# Designing a nanobody against a nematode ligand-binding domain

An aspartate stands out on one helix of this target, a negative charge with a leucine beside it and a phenylalanine one turn away. It belongs to a largely helical site on an NR LBD domain-containing protein from Meloidogyne enterolobii. The binder is a nanobody (VHH) of 112 residues. Every structure and binding outcome here is a computed prediction, not a measurement.

Target sequence: MHAFNDLDDIFLKGPILFEEIISSNFNIFRLLDNFSPNPIPITFDKLKSRETSTENEGKFNNRYHKYLLVDRLLCVGIAKSMPVFEKLTLSDQIAHLRQICRLFTSFTNTYLAWELGSETWTRKDFVMPALGFKNNSEYAHDEELLNWADYSFTKSVVHFKRVALTSVEFALLIAIIFTKSDAEGMSPEGKELLYNESVKYTNILLRYNQRRLGLIEGAQRLDECFRLINRSIENEYTFRSIVSHQLKYYSLGVLYYFKCPDFFNKILEKTD

Starting binder: EVQLVESGGGLVQAGGSLRLSCVASGIISISGFMAWYRQPPGNERDWVATIAITETVYADSVKGRFTVSRDNAKNTLYLQMNSLEPEDTATYYCWDLFRDIWGQGTLVTVSS

Predicted starting complex, target first:
């Protein structure tokens, strides 16, 4: 069994399977200082680097793959911290994670953009996928690609601005996402365990909103919260269209250069 | 495949009653969290009720007139609509919050 002691081990030693990460003692939350860029003052040189990065966006690169890997590792870490997850068989854990990793990515990136006050998906290193596609001369005339990018990375944020989730609502919706019980390939027993847990979190969310807003408006708020999950599912489907389109522009050599492992490719596959 | 199928709509006189059904098909049961919505002609979908495990919450416009019930043996959610008014004219939909599936809708027309 391969030991994963830090992010460089995971990133440099690929390919990495869900089974290996799940079975290891790896805990991304013990690496928070090394993993998430802390806020630092923006300097003139960093502003120029941001402009260069934006100019080069519109296709996947190692920096984007690294952020995607981070999201996957966060997803595994959160799942392993939930009591219901350890009750699942390894096979059910893998099937479950394949479904929820992409939904988690879509939901959290959209929330983060709204929380940061951005109108579009924005990473801390200022990567803005929608802007990168728009500014890339190879894609400037591709209306279909630009529409997908706008839908996935920009229009999604509008819904989060409208709803304006509290941090408690966000946390409970994450728990609900992590207890979705409809993953293809899960056993009936695994689906039942996840369903029962999801009901508990949903009831807590309902009560939290009813206490704040009253019985009627709290129930309507619950429906609005679930619509954000649904929008994030649609977002993920559109993202797959972007990826499929982008594969037409990459040679096999470029695809092999990305050592972001089967882990990335499995999320992009039809396993969901 | 999972589907929700509404039925029981029709034409009714003001003051009358109808009972709508929402049946889940496929290998699933009705989830613990469901909702009823309605779409008046030419308008957006309006919230009617949210059904939770231990309670149902109704919109003010239908409270006291509409009642939700379940029959788990038949995998069916019901909407009993009494004292119908012309303003209740709409296509009625059920929604499974967990699975994000909507039925096709059933039309209710209330004539004066």
């Amino acid at each position: 069994m391969h030991a994963f002691n830090d992010l460089d081990d995971i990133f440099l030693k690929g390919p990495i399977l869900f089974e290996e990460i799940i079975s290891s003692n790896f805990n991304i939350f013990r690496l928070l200082d090394n993993f998430s860029p802390n806020p630092i003052p923006i300097t003139f040189d960093k502003l120029k680097s941001r402009e260069t990065s934006t100019e080069n966006e519109g296709k996947f690169n190692n920096r984007y793959h690294k952020y995607l890997l981070v999201d996957r590792l966060l997803c595994v870490g959160i799942a392993k911290s939930m009591p219901v997850f350890e009750k699942l068989t390894l096979s059910d854990q893998i099937a479950h994670l394949r479904q929820i990793c992409r939904l988690f990515t879509s939901f959290t990136n959209t929330y983060l953009a709204w929380e940061l006050g951005s109108e579009t998906w924005t990473r801390k290193d200022f990567v803005m996928p929608a802007l990168g596609f728009k500014n890339n001369s190879e894609y400037a005339h591709d209306e279909e690609l630009l529409n997908w990018a706008d839908y996935s990375f920009t229009k999604s944020v509008v819904h989060f601005k409208r709803v304006a989730l509290t941090s408690v609502e966000f946390a409970l919706l994450i728990a609900i996402i992590f207890t979705k019980s409809d993953a293809e390939g899960m056993s009936p027993e695994g689906k039942e365990l996840l369903y029962n847990e999801s009901v508990k979190y949903t009831n807590i969310l309902l009560r939290y909103n009813q206490r704040r807003l009253g019985l009627i408006e709290g129930a309507q708020r619950l429906d609005e919260c679930f619509r954000l999950i649904n929008r994030s599912i649609e977002n993920e489907y559109t993202f797959r269209s972007i990826v499929s389109h982008q594969l037409k522009y990459y040679s096999l050599g470029v695809l092999y250069y990305f050592k972001c492992p089967d882990f990335f490719n499995k999320i992009l596959e039809k396993t969901d | 495949e999972v589907q929700l199928v509404e039925s029981g709509g029709g034409l009714v006189q003001a003051g009358g009653s109808l009972r709508l059904s929402c049946v889940a098909s496929g290998i699933i049961s009705i989830s613990g969290f469901m909702a009823w919505y309605r779409q008046p002609p030419g308008n957006e979908r309006d919230w009617v009720a949210t059904i939770a495990i231990t309670e149902t919450v109704y919109a003010d416009s239908v409270k006291g007139r509409f009642t939700v019930s379940r029959d788990n043996a038949k995998n069916t959610l019901y909407l009993q609509m009494n004292s119908l008014e012309p303003e209740d004219t709409a296509t009625y939909y059920c929604w499974d919050l967990f699975r994000d599936i909507w039925g096709q809708g059933t039309l209710v027309t209330v004539s004066s």

Numbering runs sequentially along each chain and follows no antibody scheme. Substitutions are always in the binder, and each design is made from the best design so far and compared with it.

In the starting model, the binder's Tyr37 (framework) and Thr50 (CDR2) hydrogen-bond to that aspartate, the target's Asp223. The binder's Phe33, Trp95, Leu97 and Phe98 cover a surface that includes the target's Tyr195, Val199, Leu222 and Phe226. Nearby, the binder's Trp47 and Val57 meet the target's Ile216 and Ala219.

## 1. R99K

Would R99K make the binder better?

Probably, yes: predicted binding improves. Position 99 lies in CDR3, and neither arginine nor lysine keeps a steady contact with the target. The neighbouring Phe98 gains a contact with the target's Ser198, which may reflect a small adjustment of the loop, but the contacts do not really explain the gain. R99K is carried forward.

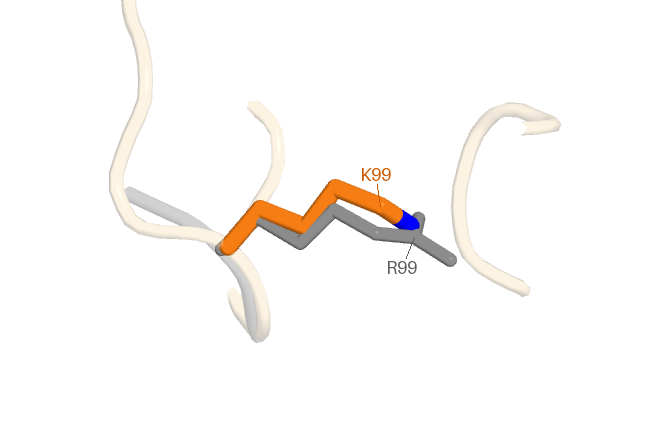
R99K, with the old side chain in gray and the new one in orange; target residues, blue in these close-ups, are too distant to appear here. Dashes in these pictures mark polar contacts in a single prediction; the text counts only contacts that most of the models share.

## 2. V57Y

How does V57Y rate: does it help, hurt or make no difference?

It is predicted to help a great deal. Val57, in CDR2, touches the target's Ile216 and Ala219. Tyrosine keeps both contacts, reaches the target's Leu215 and hydrogen-bonds to its Gln210. A large ring with a polar tip seems well suited to a hydrophobic patch edged by an amide.

Elsewhere, the backbone of the binder's Phe98 gains a hydrogen bond to the target's Lys180, and the binder's Asp100 meets Ile233, while its Ile53 slips away from Val199. V57Y is kept alongside R99K.

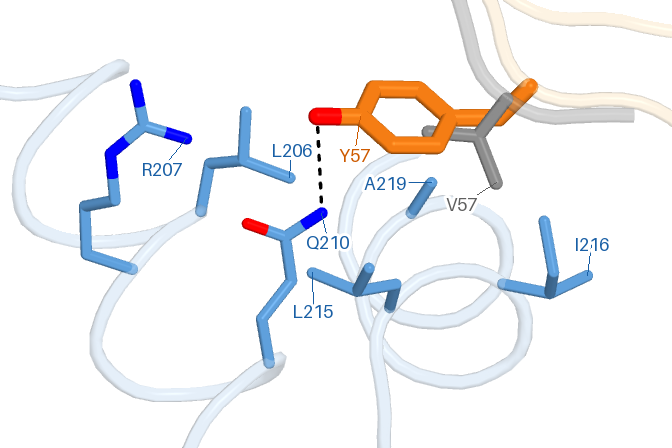
V57Y beside the target's Gln210, Leu215, Ile216 and Ala219.

## 3. I53F

Does the I53F variant bind the target more tightly than the best design so far?

No, it is predicted to bind much less tightly. Ile53, in CDR2, only grazes the target's Val199. Phenylalanine makes fuller contact, but the binder's Phe33 loses its own contact with Val199, and Phe98 loses its backbone bond to the target's Lys180. The larger ring may gain its place by displacing a neighbour. Ile53 stays.

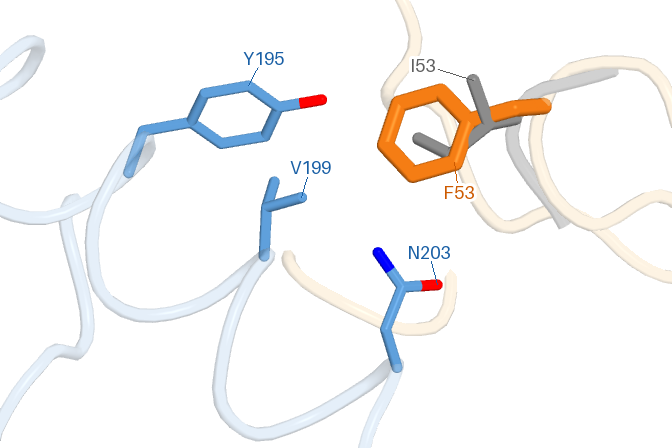
I53F near the target's Tyr195, Val199 and Asn203.

## 4. F98S

Does the F98S variant bind more tightly or more loosely than the best design so far?

Far more loosely, according to the prediction. Phe98, in CDR3, lies against the target's Tyr195, Ser198, Val199, Thr202 and Phe226. With serine there, the binder has no reliable modelled position on the target. A small polar side chain presumably leaves this largely nonpolar hollow unfilled. The substitution is dropped.

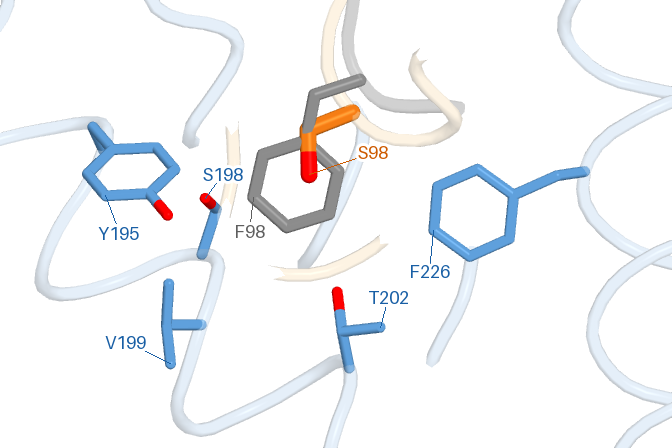
F98S among the target's Tyr195, Ser198, Val199, Thr202 and Phe226.

## 5. S29K

Would S29K improve the binder?

Probably not; predicted binding looks unchanged. Ser29, in CDR1, has no lasting contact with the target, and the longer, positively charged lysine finds none either. Ser29 is retained.

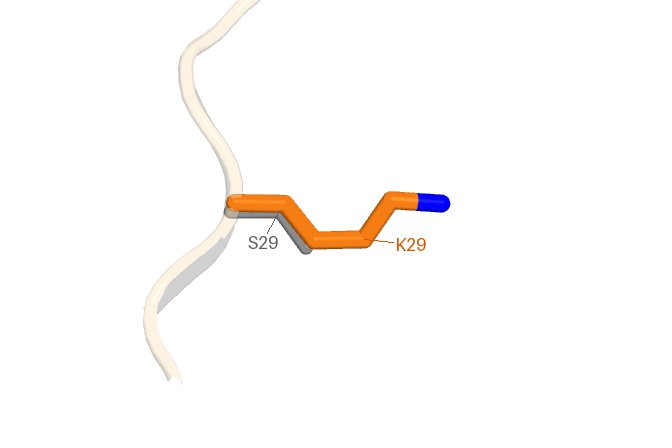
S29K, with no target residue near enough to be drawn.

## 6. L97A

Is L97A helpful, harmful or neutral?

It is predicted to be very harmful. Leu97, in CDR3, rests against the target's Leu222 and Phe226, and the alanine variant cannot be placed with confidence. Cutting the side chain back to a methyl group probably opens a gap in the hydrophobic middle of the interface. Leu97 stays.

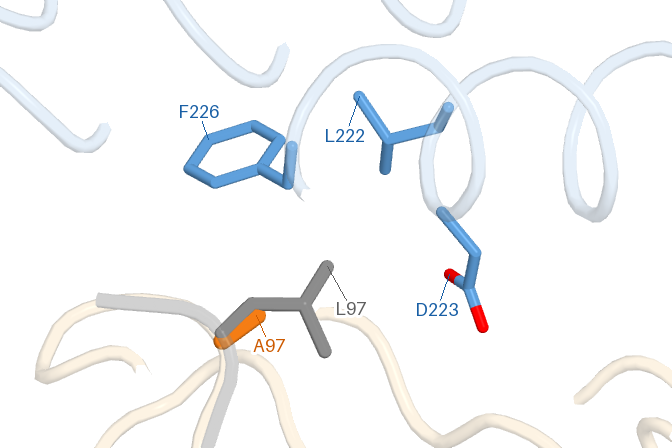
L97A, laid onto the earlier design's pose, with the target's Leu222, Asp223 and Phe226.

## 7. Y57F+L97F

Does Y57F+L97F bind more tightly than the best design so far?

No, its predicted binding is much weaker, and no dependable binding arrangement emerges. Phenylalanine at 57 lacks the hydroxyl that bonds to the target's Gln210. At 97, it puts a bulkier, rigid ring where leucine fits against the target's Leu222 and Phe226. The lost bond, crowding or both could be responsible; neither substitution is tested alone. Both are discarded.

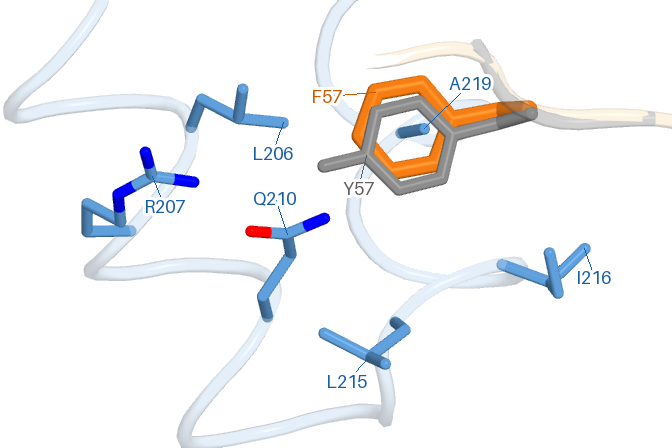
The Y57F substitution, laid onto the earlier design's pose, near the target's Gln210, Leu215, Ile216 and Ala219.

## 8. Y57H

Is binding tighter or looser with Y57H?

It is expected to be much looser, and the binder's placement becomes uncertain. Histidine is aromatic and can form hydrogen bonds, but it is shorter and more polar than tyrosine. It probably cannot both cover the target's Leu215, Ile216 and Ala219 and reach Gln210. Tyr57 stays.

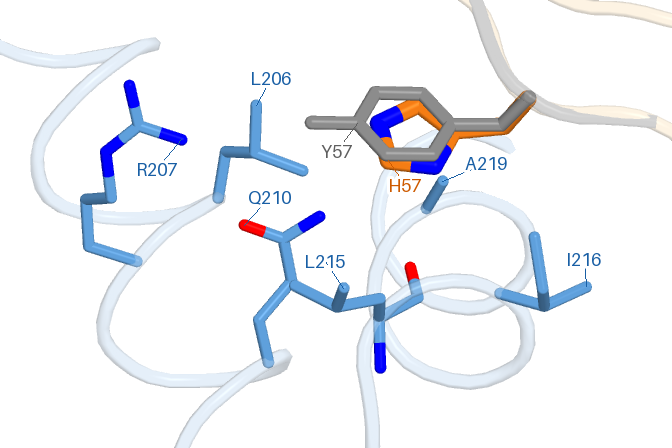
Y57H, laid onto the earlier design's pose, by the target's Gln210, Leu215, Ile216 and Ala219.

## 9. D100S

Would D100S make for a better binder?

Probably not; the prediction is about the same. Asp100, in CDR3, hydrogen-bonds to the target's Asn230 and touches Ile233. Serine keeps only a contact with Asn230, without the hydrogen bond. The salt bridge from the binder's Glu55 to the target's Arg207 also disappears. These interactions therefore seem to contribute little. Asp100 is retained.

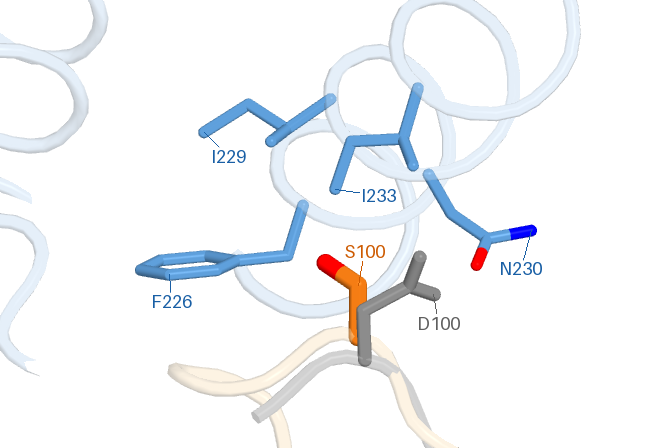
D100S with the target's Phe226, Ile229, Asn230 and Ile233.

## 10. Y57Q

Does Y57Q help, hurt or leave things as they are?

It hurts badly in the prediction, which yields no trustworthy complex. Glutamine could in principle hydrogen-bond to the target's Gln210, but it lacks tyrosine's broad surface for Leu215, Ile216 and Ala219. Even the original valine, with no such bond, gives a defined interface, so polarity appears to be a poor replacement for hydrophobic contact here. Tyr57 stays.

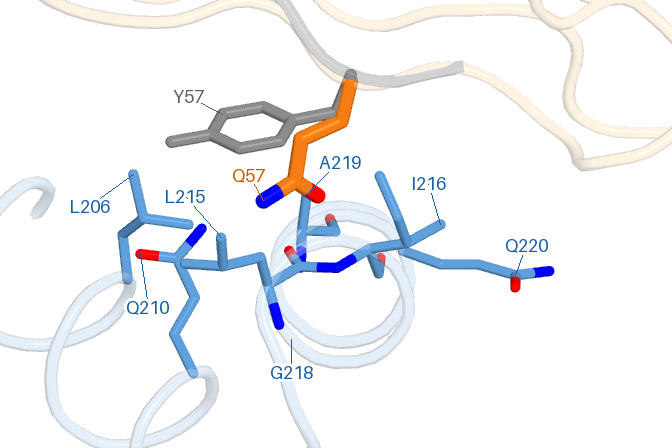
Y57Q, laid onto the earlier design's pose, near the target's Gln210, Leu215, Ile216 and Ala219.

## 11. G32A

Does the G32A variant hold the target more tightly than the best design so far?

No, it is predicted to bind about as tightly. Gly32, in CDR1, hydrogen-bonds to the target's Tyr195 through its backbone, and alanine does the same. The binder's Phe33 gains contact with the target's Asn203, and its Ile53 with Val199, while its Thr50 sits less snugly against Asp223. The methyl group seems to fit without adding much. G32A is not carried forward.

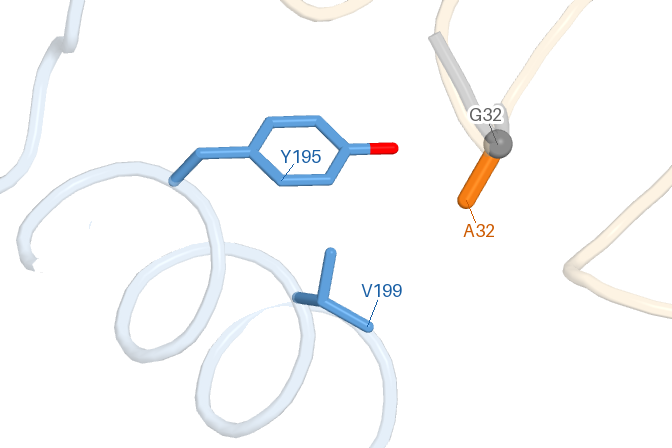
G32A beside the target's Tyr195 and Val199.

## 12. T50Y

Does T50Y tighten or loosen binding relative to the best design so far?

It loosens predicted binding greatly. Thr50 sits against the target's Asp223 and hydrogen-bonds to it, whereas the tyrosine variant settles into no convincing position. Tyrosine also has a hydroxyl, but carries it much farther from the backbone, on a ring that probably has no room here. Thr50 stays.

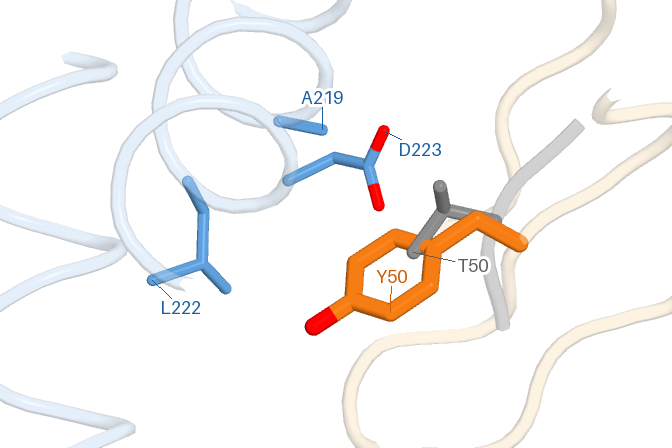
T50Y with the target's Ala219, Leu222 and Asp223.

## 13. G32K+F98L

Would G32K+F98L make the binder better?

Probably, yes: modelled binding is stronger. Lys32 keeps the backbone bond to the target's Tyr195 and adds a contact with Val199, plausibly through the hydrocarbon part of its side chain. Leu98 gives up phenylalanine's contact with the target's Ser198 and the backbone bond to Lys180, but still meets Tyr195, Val199, Thr202 and Phe226. The binder's Ser31 now touches the target's Tyr195, and its Phe33 and Ile53 touch Asn203.

Leucine, unlike serine, apparently supplies enough hydrophobic bulk at 98. Neither substitution is tested alone, so the gain belongs to the pair, and both are carried forward.

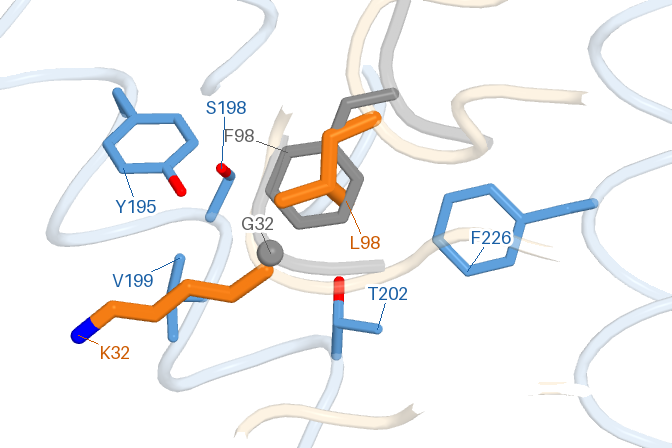
G32K+F98L against the target's Tyr195, Ser198, Val199, Thr202 and Phe226.

## 14. Y57P+L98D

How does Y57P+L98D rate: helpful, harmful or neutral?

It is predicted to be very harmful, leaving the binder without a credible position on the target. Proline removes the ring and hydroxyl that engage the target's Leu215, Ile216, Ala219 and Gln210, and it constrains the backbone. Aspartate brings a charge to the hollow by the target's Val199 and Phe226. Either could be damaging, and their effects cannot be separated. Neither is kept.

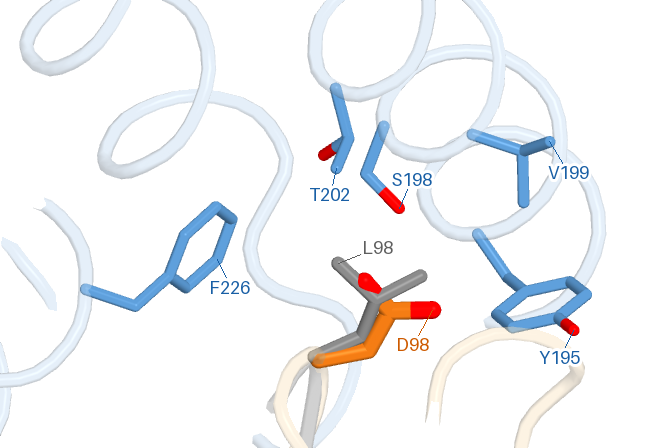
The L98D substitution, laid onto the earlier design's pose, among the target's Tyr195, Ser198, Val199, Thr202 and Phe226.

## The final design

The best overall is design 13, which carries G32K+V57Y+F98L+R99K. It is predicted to bind far better than the starting nanobody, and its interface is modelled with confidence.

Final binder: EVQLVESGGGLVQAGGSLRLSCVASGIISISKFMAWYRQPPGNERDWVATIAITETYYADSVKGRFTVSRDNAKNTLYLQMNSLEPEDTATYYCWDLLKDIWGQGTLVTVSS

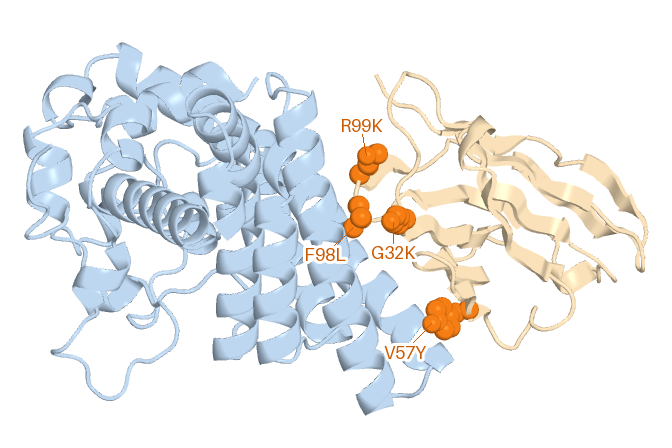
The final complex, with the target in pale blue, the binder in pale orange and the side chains that differ from the start as orange spheres.

## What this target wants from a binder

The predictions favor hydrophobic side chains of fitting size, supported by well-placed hydrogen bonds. At binder position 57 they favor tyrosine, which covers the target's Leu215, Ile216 and Ala219 while reaching Gln210. They favor leucine at 97, against the target's Leu222 and Phe226, and leucine or phenylalanine at 98, in the hollow by Tyr195, Val199 and Thr202. The best design pairs Leu98 with Lys32 and keeps Lys99, whose benefit is unexplained.

At the target's Asp223, the compact Thr50 is preferred to tyrosine. The binder's Phe33, Tyr37, Trp47 and Trp95 also line the interface, though no design varies them. Positions 29 and 100 tolerate the substitutions tried.

The predictions argue against shrinking Leu97, putting a small polar residue at 98, replacing Tyr57 with histidine or glutamine, and introducing aromatic rings at 50 or 53.